The target is ribosome-binding factor A from a Dehalococcoidia bacterium: MTRRTDRINGVLRQEISKLLSHELNDPRLSGVVSITQVETSTDLRRARVYVSVLGDQQEKNTVLSGINSATRFMRRELGERLTIRYVPELSFVLDESLDEAERIFNLMDNLGTNGHSDGDNKG

The starting binder is a 117-residue nanobody: QVQLVESGGGLVQPGGSLRLSCAASRSGGRILYAGWYRQAPGKERESVASHYTGGSANYADSVKGRFTISRDNAKNTVYLQMNSLKPEDTAVYYCTTIWSPGLEESWGQGTQVTVSS

The site combined a helical face of the target, where charged R4, R7 and E15 flank hydrophobic I8 and V11, with a nearby stretch from R81 to I84 that runs from helix into loop. The nanobody covered it with all three CDR loops and framework residue Y37. Residues are numbered sequentially along each chain, not by an antibody scheme.

Every structure and binding effect here was predicted by computation, not measured in a lab. Each variant was built on the best design so far, the baseline, and compared with it.

## Variant 1: G55->K

In simulations, the G55->K variant bound far less favorably than the baseline. G55, in CDR2, had only grazed target Q14, and the lysine version could not be placed reliably on the target. So slight a contact explains little, though the loop may need glycine's flexibility.

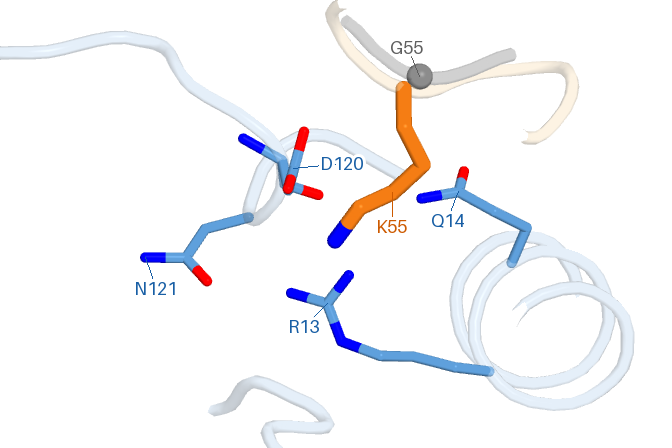
G55->K overlaid on the baseline pose near target R13 and Q14, with the old side chain gray, the new one orange and target residues blue. Dashes in these pictures mark polar contacts in a single prediction; a bond that most other predictions lack is treated as absent in the text.

## Variant 2: Y33->W

Introducing Y33->W sharply lowered predicted binding. The CDR1 tyrosine had rested against target R7, and with tryptophan the model found no convincing complex. Aromatic rings often pair well with arginine, but the larger double ring may not have fitted.

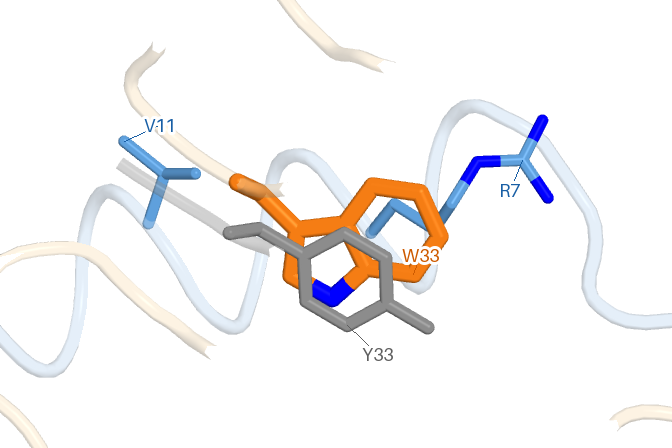
Y33->W beside target R7 and V11.

## Variant 3: Y33->V

Y33->V yielded a binder predicted to grip much less firmly, and its position on the target was uncertain. Valine is short and has no flat face to offer target R7. Together with the tryptophan result, this suggested that tyrosine's particular size and shape mattered.

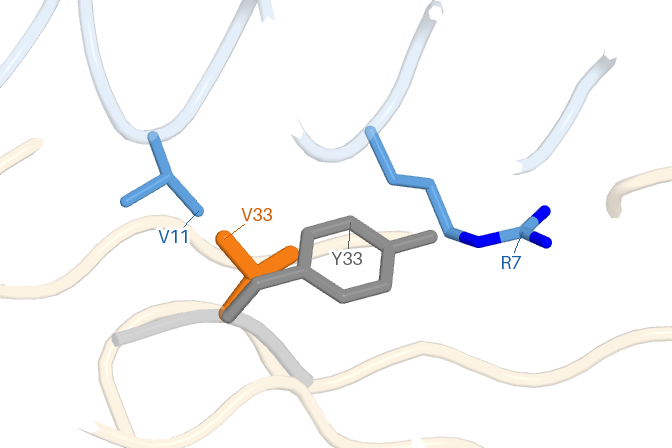
Y33->V overlaid on the baseline pose near target R7 and V11.

## Variant 4: Y52->V

With Y52->V, predicted affinity weakened. The CDR2 tyrosine had lain across target R7, G10, V11 and Q14, and valine kept all but R7. The backbone of binder G54 gained a hydrogen bond to Q14, but binder I98 lost target V11 and binder L103 lost target L82. A broad ring probably covers this face better, since G10 has no side chain and lets it approach closely.

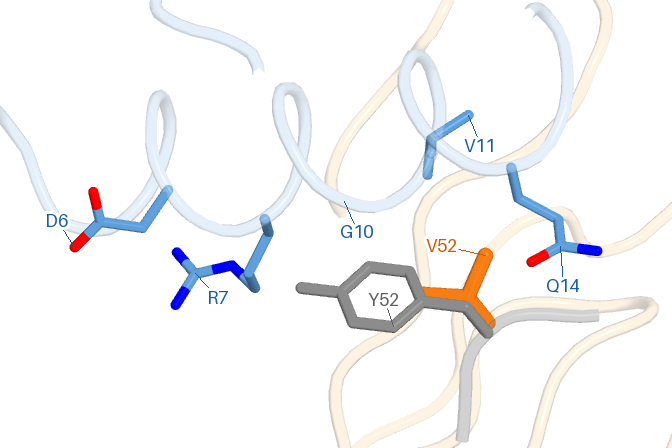
Y52->V beside target R7, G10, V11 and Q14.

## Variant 5: S100->F

For S100->F, modelled binding worsened greatly. The CDR3 serine had hydrogen-bonded to the backbone of target R81 while touching L82. Phenylalanine, which gave no trustworthy arrangement, lacks the hydroxyl and was perhaps too bulky to sit so near the target's main chain.

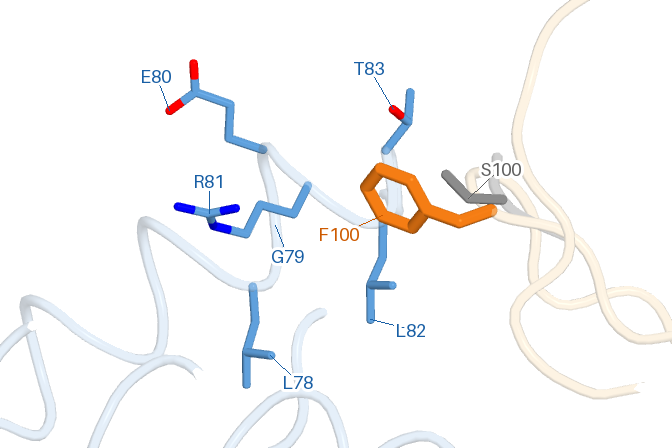
S100->F overlaid on the baseline pose near target R81, L82 and T83.

## Variant 6: Y52->S and S100->V

The variant carrying Y52->S and S100->V bound far less favorably in simulations. It gave up both the ring over target G10 and V11 and the hydroxyl beside target R81, and no dependable complex emerged. Either change could have been responsible.

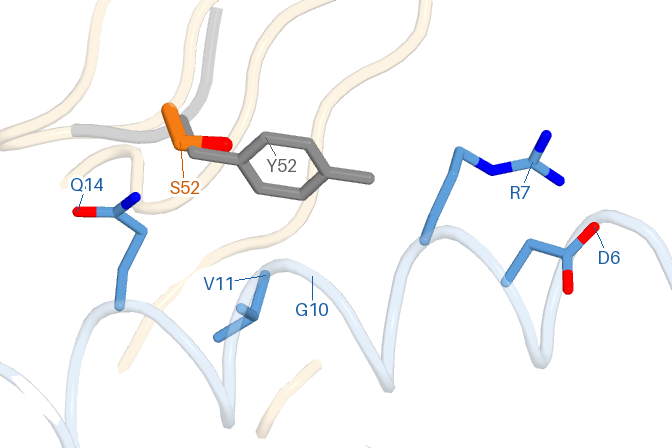
Y52->S overlaid on the baseline pose near target G10, V11 and Q14.

## Variant 7: L103->K

Introducing L103->K cut predicted binding steeply. The CDR3 leucine had nestled among target I8, L82 and I84, and the lysine variant had no clear placement. Burying a charge among such greasy side chains is costly, which likely explained the loss.

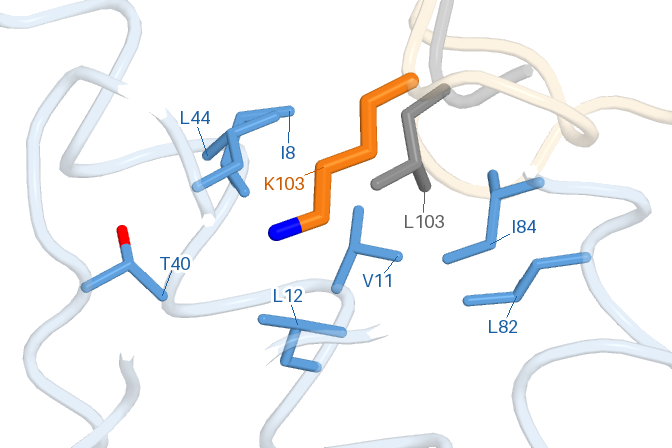
L103->K overlaid on the baseline pose near target I8, L82 and I84.

## Variant 8: R30->K and Y33->S

R30->K with Y33->S produced a far weaker predicted grip, and the model could not settle on a complex. Binder R30 had formed a salt bridge with target E15 and a hydrogen bond to the R81 backbone, while sitting near the like-charged K18. Lysine kept the charge but has less hydrogen-bonding capacity, and serine removed the ring against target R7. Given the earlier results at position 33, that loss alone might have sufficed.

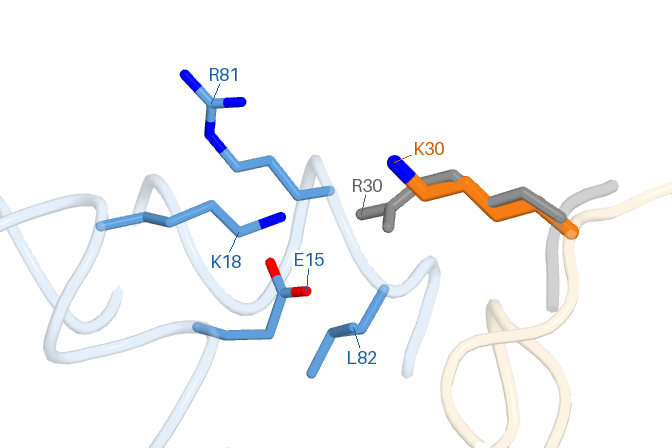
R30->K overlaid on the baseline pose near target E15, K18 and R81.

## Variant 9: I98->W

Predicted affinity fell a long way with I98->W. The CDR3 isoleucine had fitted against target R7, I8 and V11, in the middle of the site. Tryptophan left the binding geometry unresolved, plausibly because it was too large for that space.

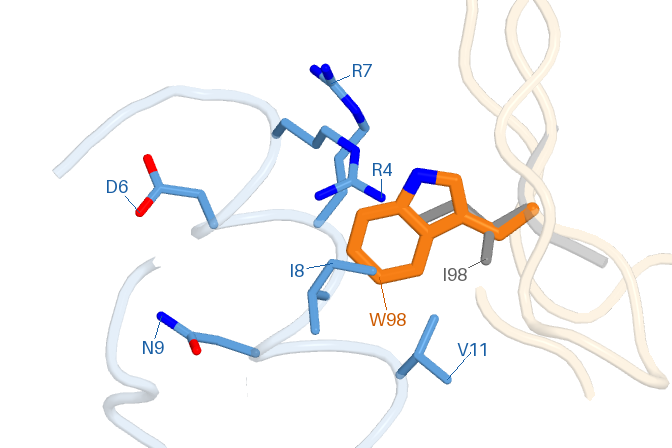
I98->W overlaid on the baseline pose near target R7, I8 and V11.

## Variant 10: L103->F

For L103->F, modelled binding improved, and this variant became the baseline. Phenylalanine kept leucine's contacts with target I8 and I84, traded L82 for L44, and hydrogen-bonded through its backbone to R4. The hydrophobic patch seemed to welcome a larger nonpolar side chain.

The whole pose also shifted. Binder Y37 reached target T2, and the binder's G54 backbone bonded to target K18. Binder S100 took over from P101 against target T83, while binder I98 lost target V11 and binder G102 lost its backbone bond to target L82. The gain may owe something to this resettling as well as to the ring.

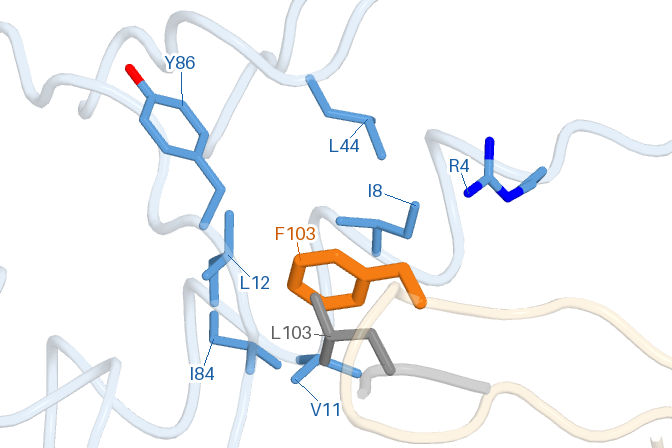
L103->F beside target R4, I8, L44 and I84.

## Variant 11: L32->I

In simulations, the L32->I variant bound much less favorably than the new baseline. The CDR1 leucine had touched target V11 and L82, and isoleucine gave no credible binding mode. The two are equally large and similarly greasy, so isoleucine's branch nearer the backbone may have spoiled the fit.

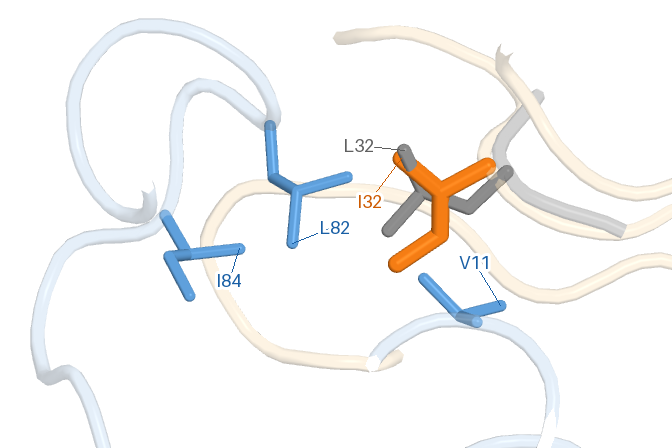
L32->I beside target V11, L82 and I84.

## Variant 12: G54->N

Introducing G54->N raised predicted binding, and the mutation was carried forward with L103->F. The CDR2 glycine's backbone bond to target K18 disappeared, and asparagine merely brushed Q14, E15 and K18, so its own contacts did not explain the gain. The benefit may have been indirect: binder S56 gained a hydrogen bond to target Q14, and binder I98 moved from target R7 to R4.

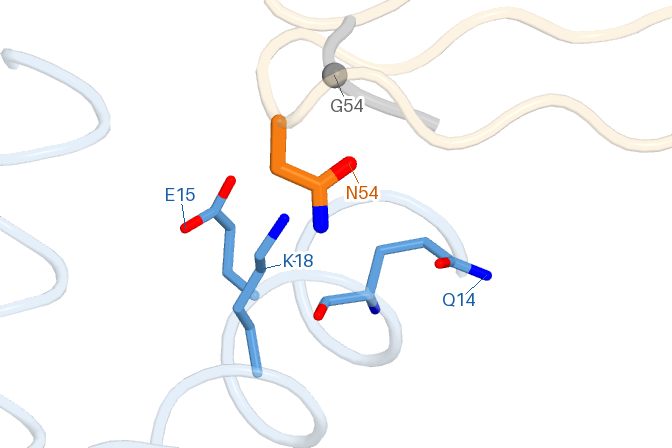
G54->N beside target Q14, E15 and K18.

## Variant 13: Y52->N

Y52->N yielded a binder expected to hold on far less firmly, with no well-defined placement. In this baseline the tyrosine covered target G10, V11 and Q14. Asparagine is both smaller and more polar, and probably made a poorer cover for that partly hydrophobic surface than even valine had.

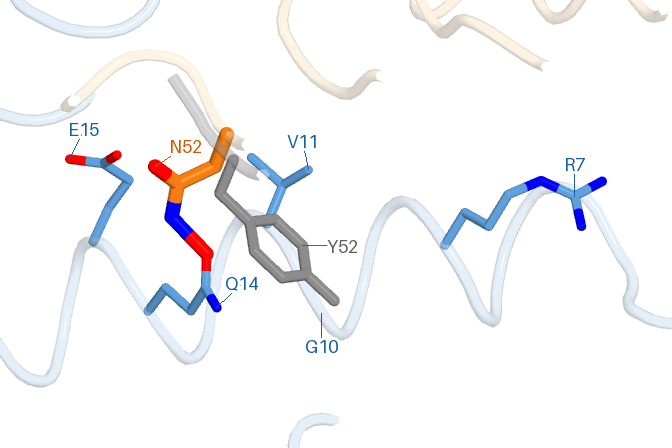
Y52->N beside target G10, V11 and Q14.

## Variant 14: N58->E and I98->L

With N58->E and I98->L, predicted affinity improved, and both joined the baseline. In CDR2, N58 had been at the edge of contact with target Q14, whereas glutamate hydrogen-bonded to it and formed a salt bridge with R13. In CDR3, I98 had been touching target R4, and leucine spread across R4, R7 and I8. Binder F103 lost target L44.

Both changes made chemical sense, pairing an acid with an arginine and reshaping a hydrophobic side chain without enlarging it. Neither was tested alone, so the credit could not be divided.

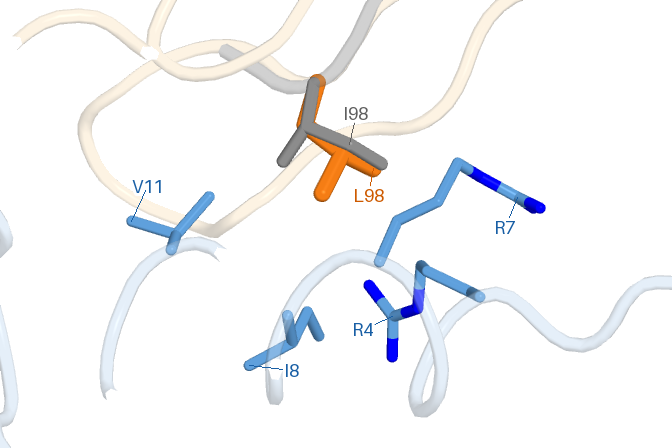
I98->L beside target R4, R7 and I8.

## Variant 15: T96->W

For T96->W, computed binding worsened dramatically. T96, at the base of CDR3, had only skimmed target R7, and the tryptophan variant could not be positioned with confidence. Its bulk may have crowded the binder residues already gathered around that arginine.

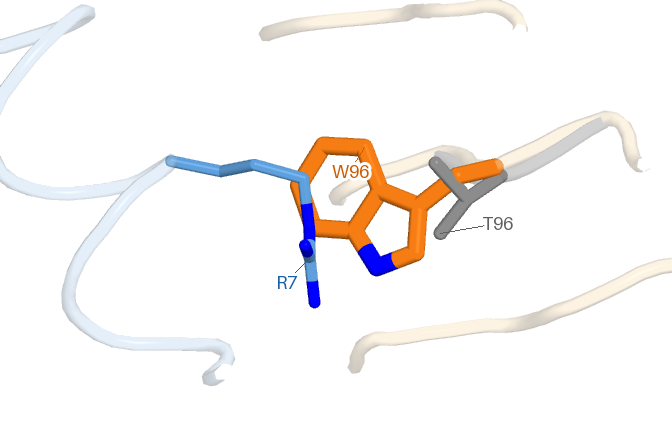
T96->W overlaid on the baseline pose near target R7.

## Variant 16: Y52->R and S100->G

Simulations had the Y52->R and S100->G variant binding far less favorably, with its orientation left in doubt. Arginine replaced the ring over target G10, V11 and Q14 with a positive charge on an already arginine-rich helix. Glycine removed the side chain touching target T83 and may have loosened CDR3. Their effects could not be separated.

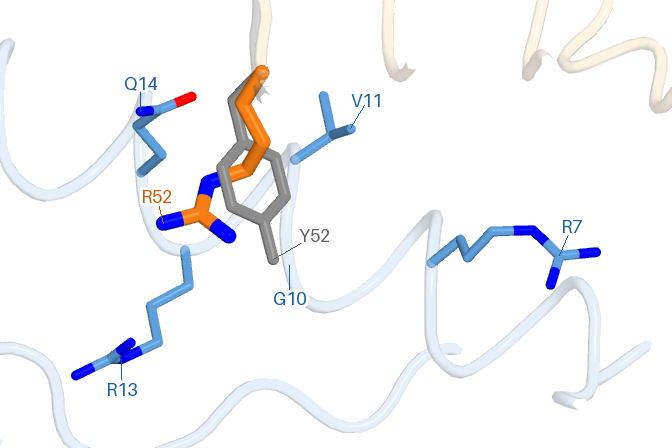
Y52->R beside target G10, V11, R13 and Q14.

## Variant 17: T96->Y

Introducing T96->Y lowered predicted binding, though less severely than tryptophan had. Tyrosine made fuller contact with target R7 than threonine did, and binder N54 settled against target Q14. However, binder Y37 lost target T2 and binder L98 lost target R4. As with tryptophan, extra bulk here seemed to come at the neighbors' expense.

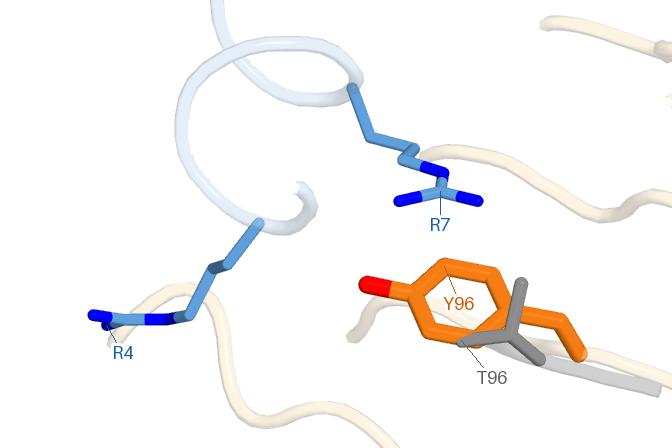
T96->Y beside target R4 and R7.

## What this target wants

The best design was variant 14, carrying G54->N, N58->E, I98->L and L103->F. It had a confidently modelled interface and was predicted to bind far better than the starting nanobody.

Its sequence: QVQLVESGGGLVQPGGSLRLSCAASRSGGRILYAGWYRQAPGKERESVASHYTNGSAEYADSVKGRFTISRDNAKNTVYLQMNSLKPEDTAVYYCTTLWSPGFEESWGQGTQVTVSS

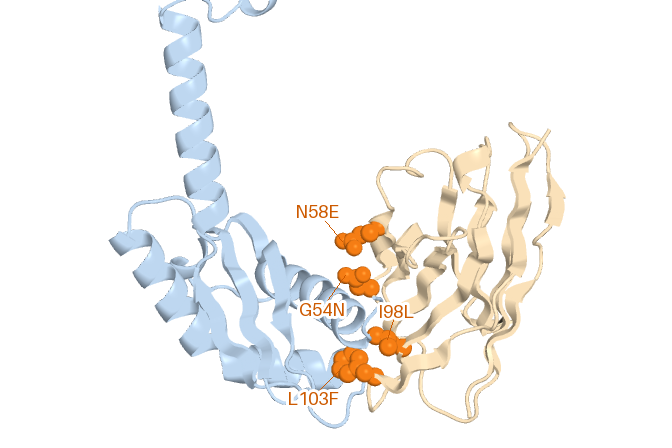
The final complex, with the target pale blue, the binder pale orange and side chains that differ from the start shown as orange spheres.

The predictions favor a well-fitted hydrophobic center: phenylalanine at binder position 103 against target I8, V11 and I84, leucine at 32 against target L82, and a medium aliphatic side chain at 98 against target R4, R7 and I8. They also favor tyrosine at 33 against target R7 and at 52 over target G10, V11 and Q14. Binder Y37 and E105, never varied, completed the surroundings of R7 with a hydrogen bond and a salt bridge.

At the rim, the models favor polar partners. Binder E58 paired with target R13 and Q14, though it was tested only alongside L98, and asparagine at 54 appeared to help indirectly. On the loop side, binder R30 bonded to target R81 and T83, the small S100 sat against T83, and binder P101 made a backbone bond to target R85.

The predictions argue against lysine at 103 or 55, large aromatics at 96, 98 or 100, and replacing either Y33 or Y52. Even leucine to isoleucine at 32 was heavily disfavored, so shape appears to matter here as much as chemical class.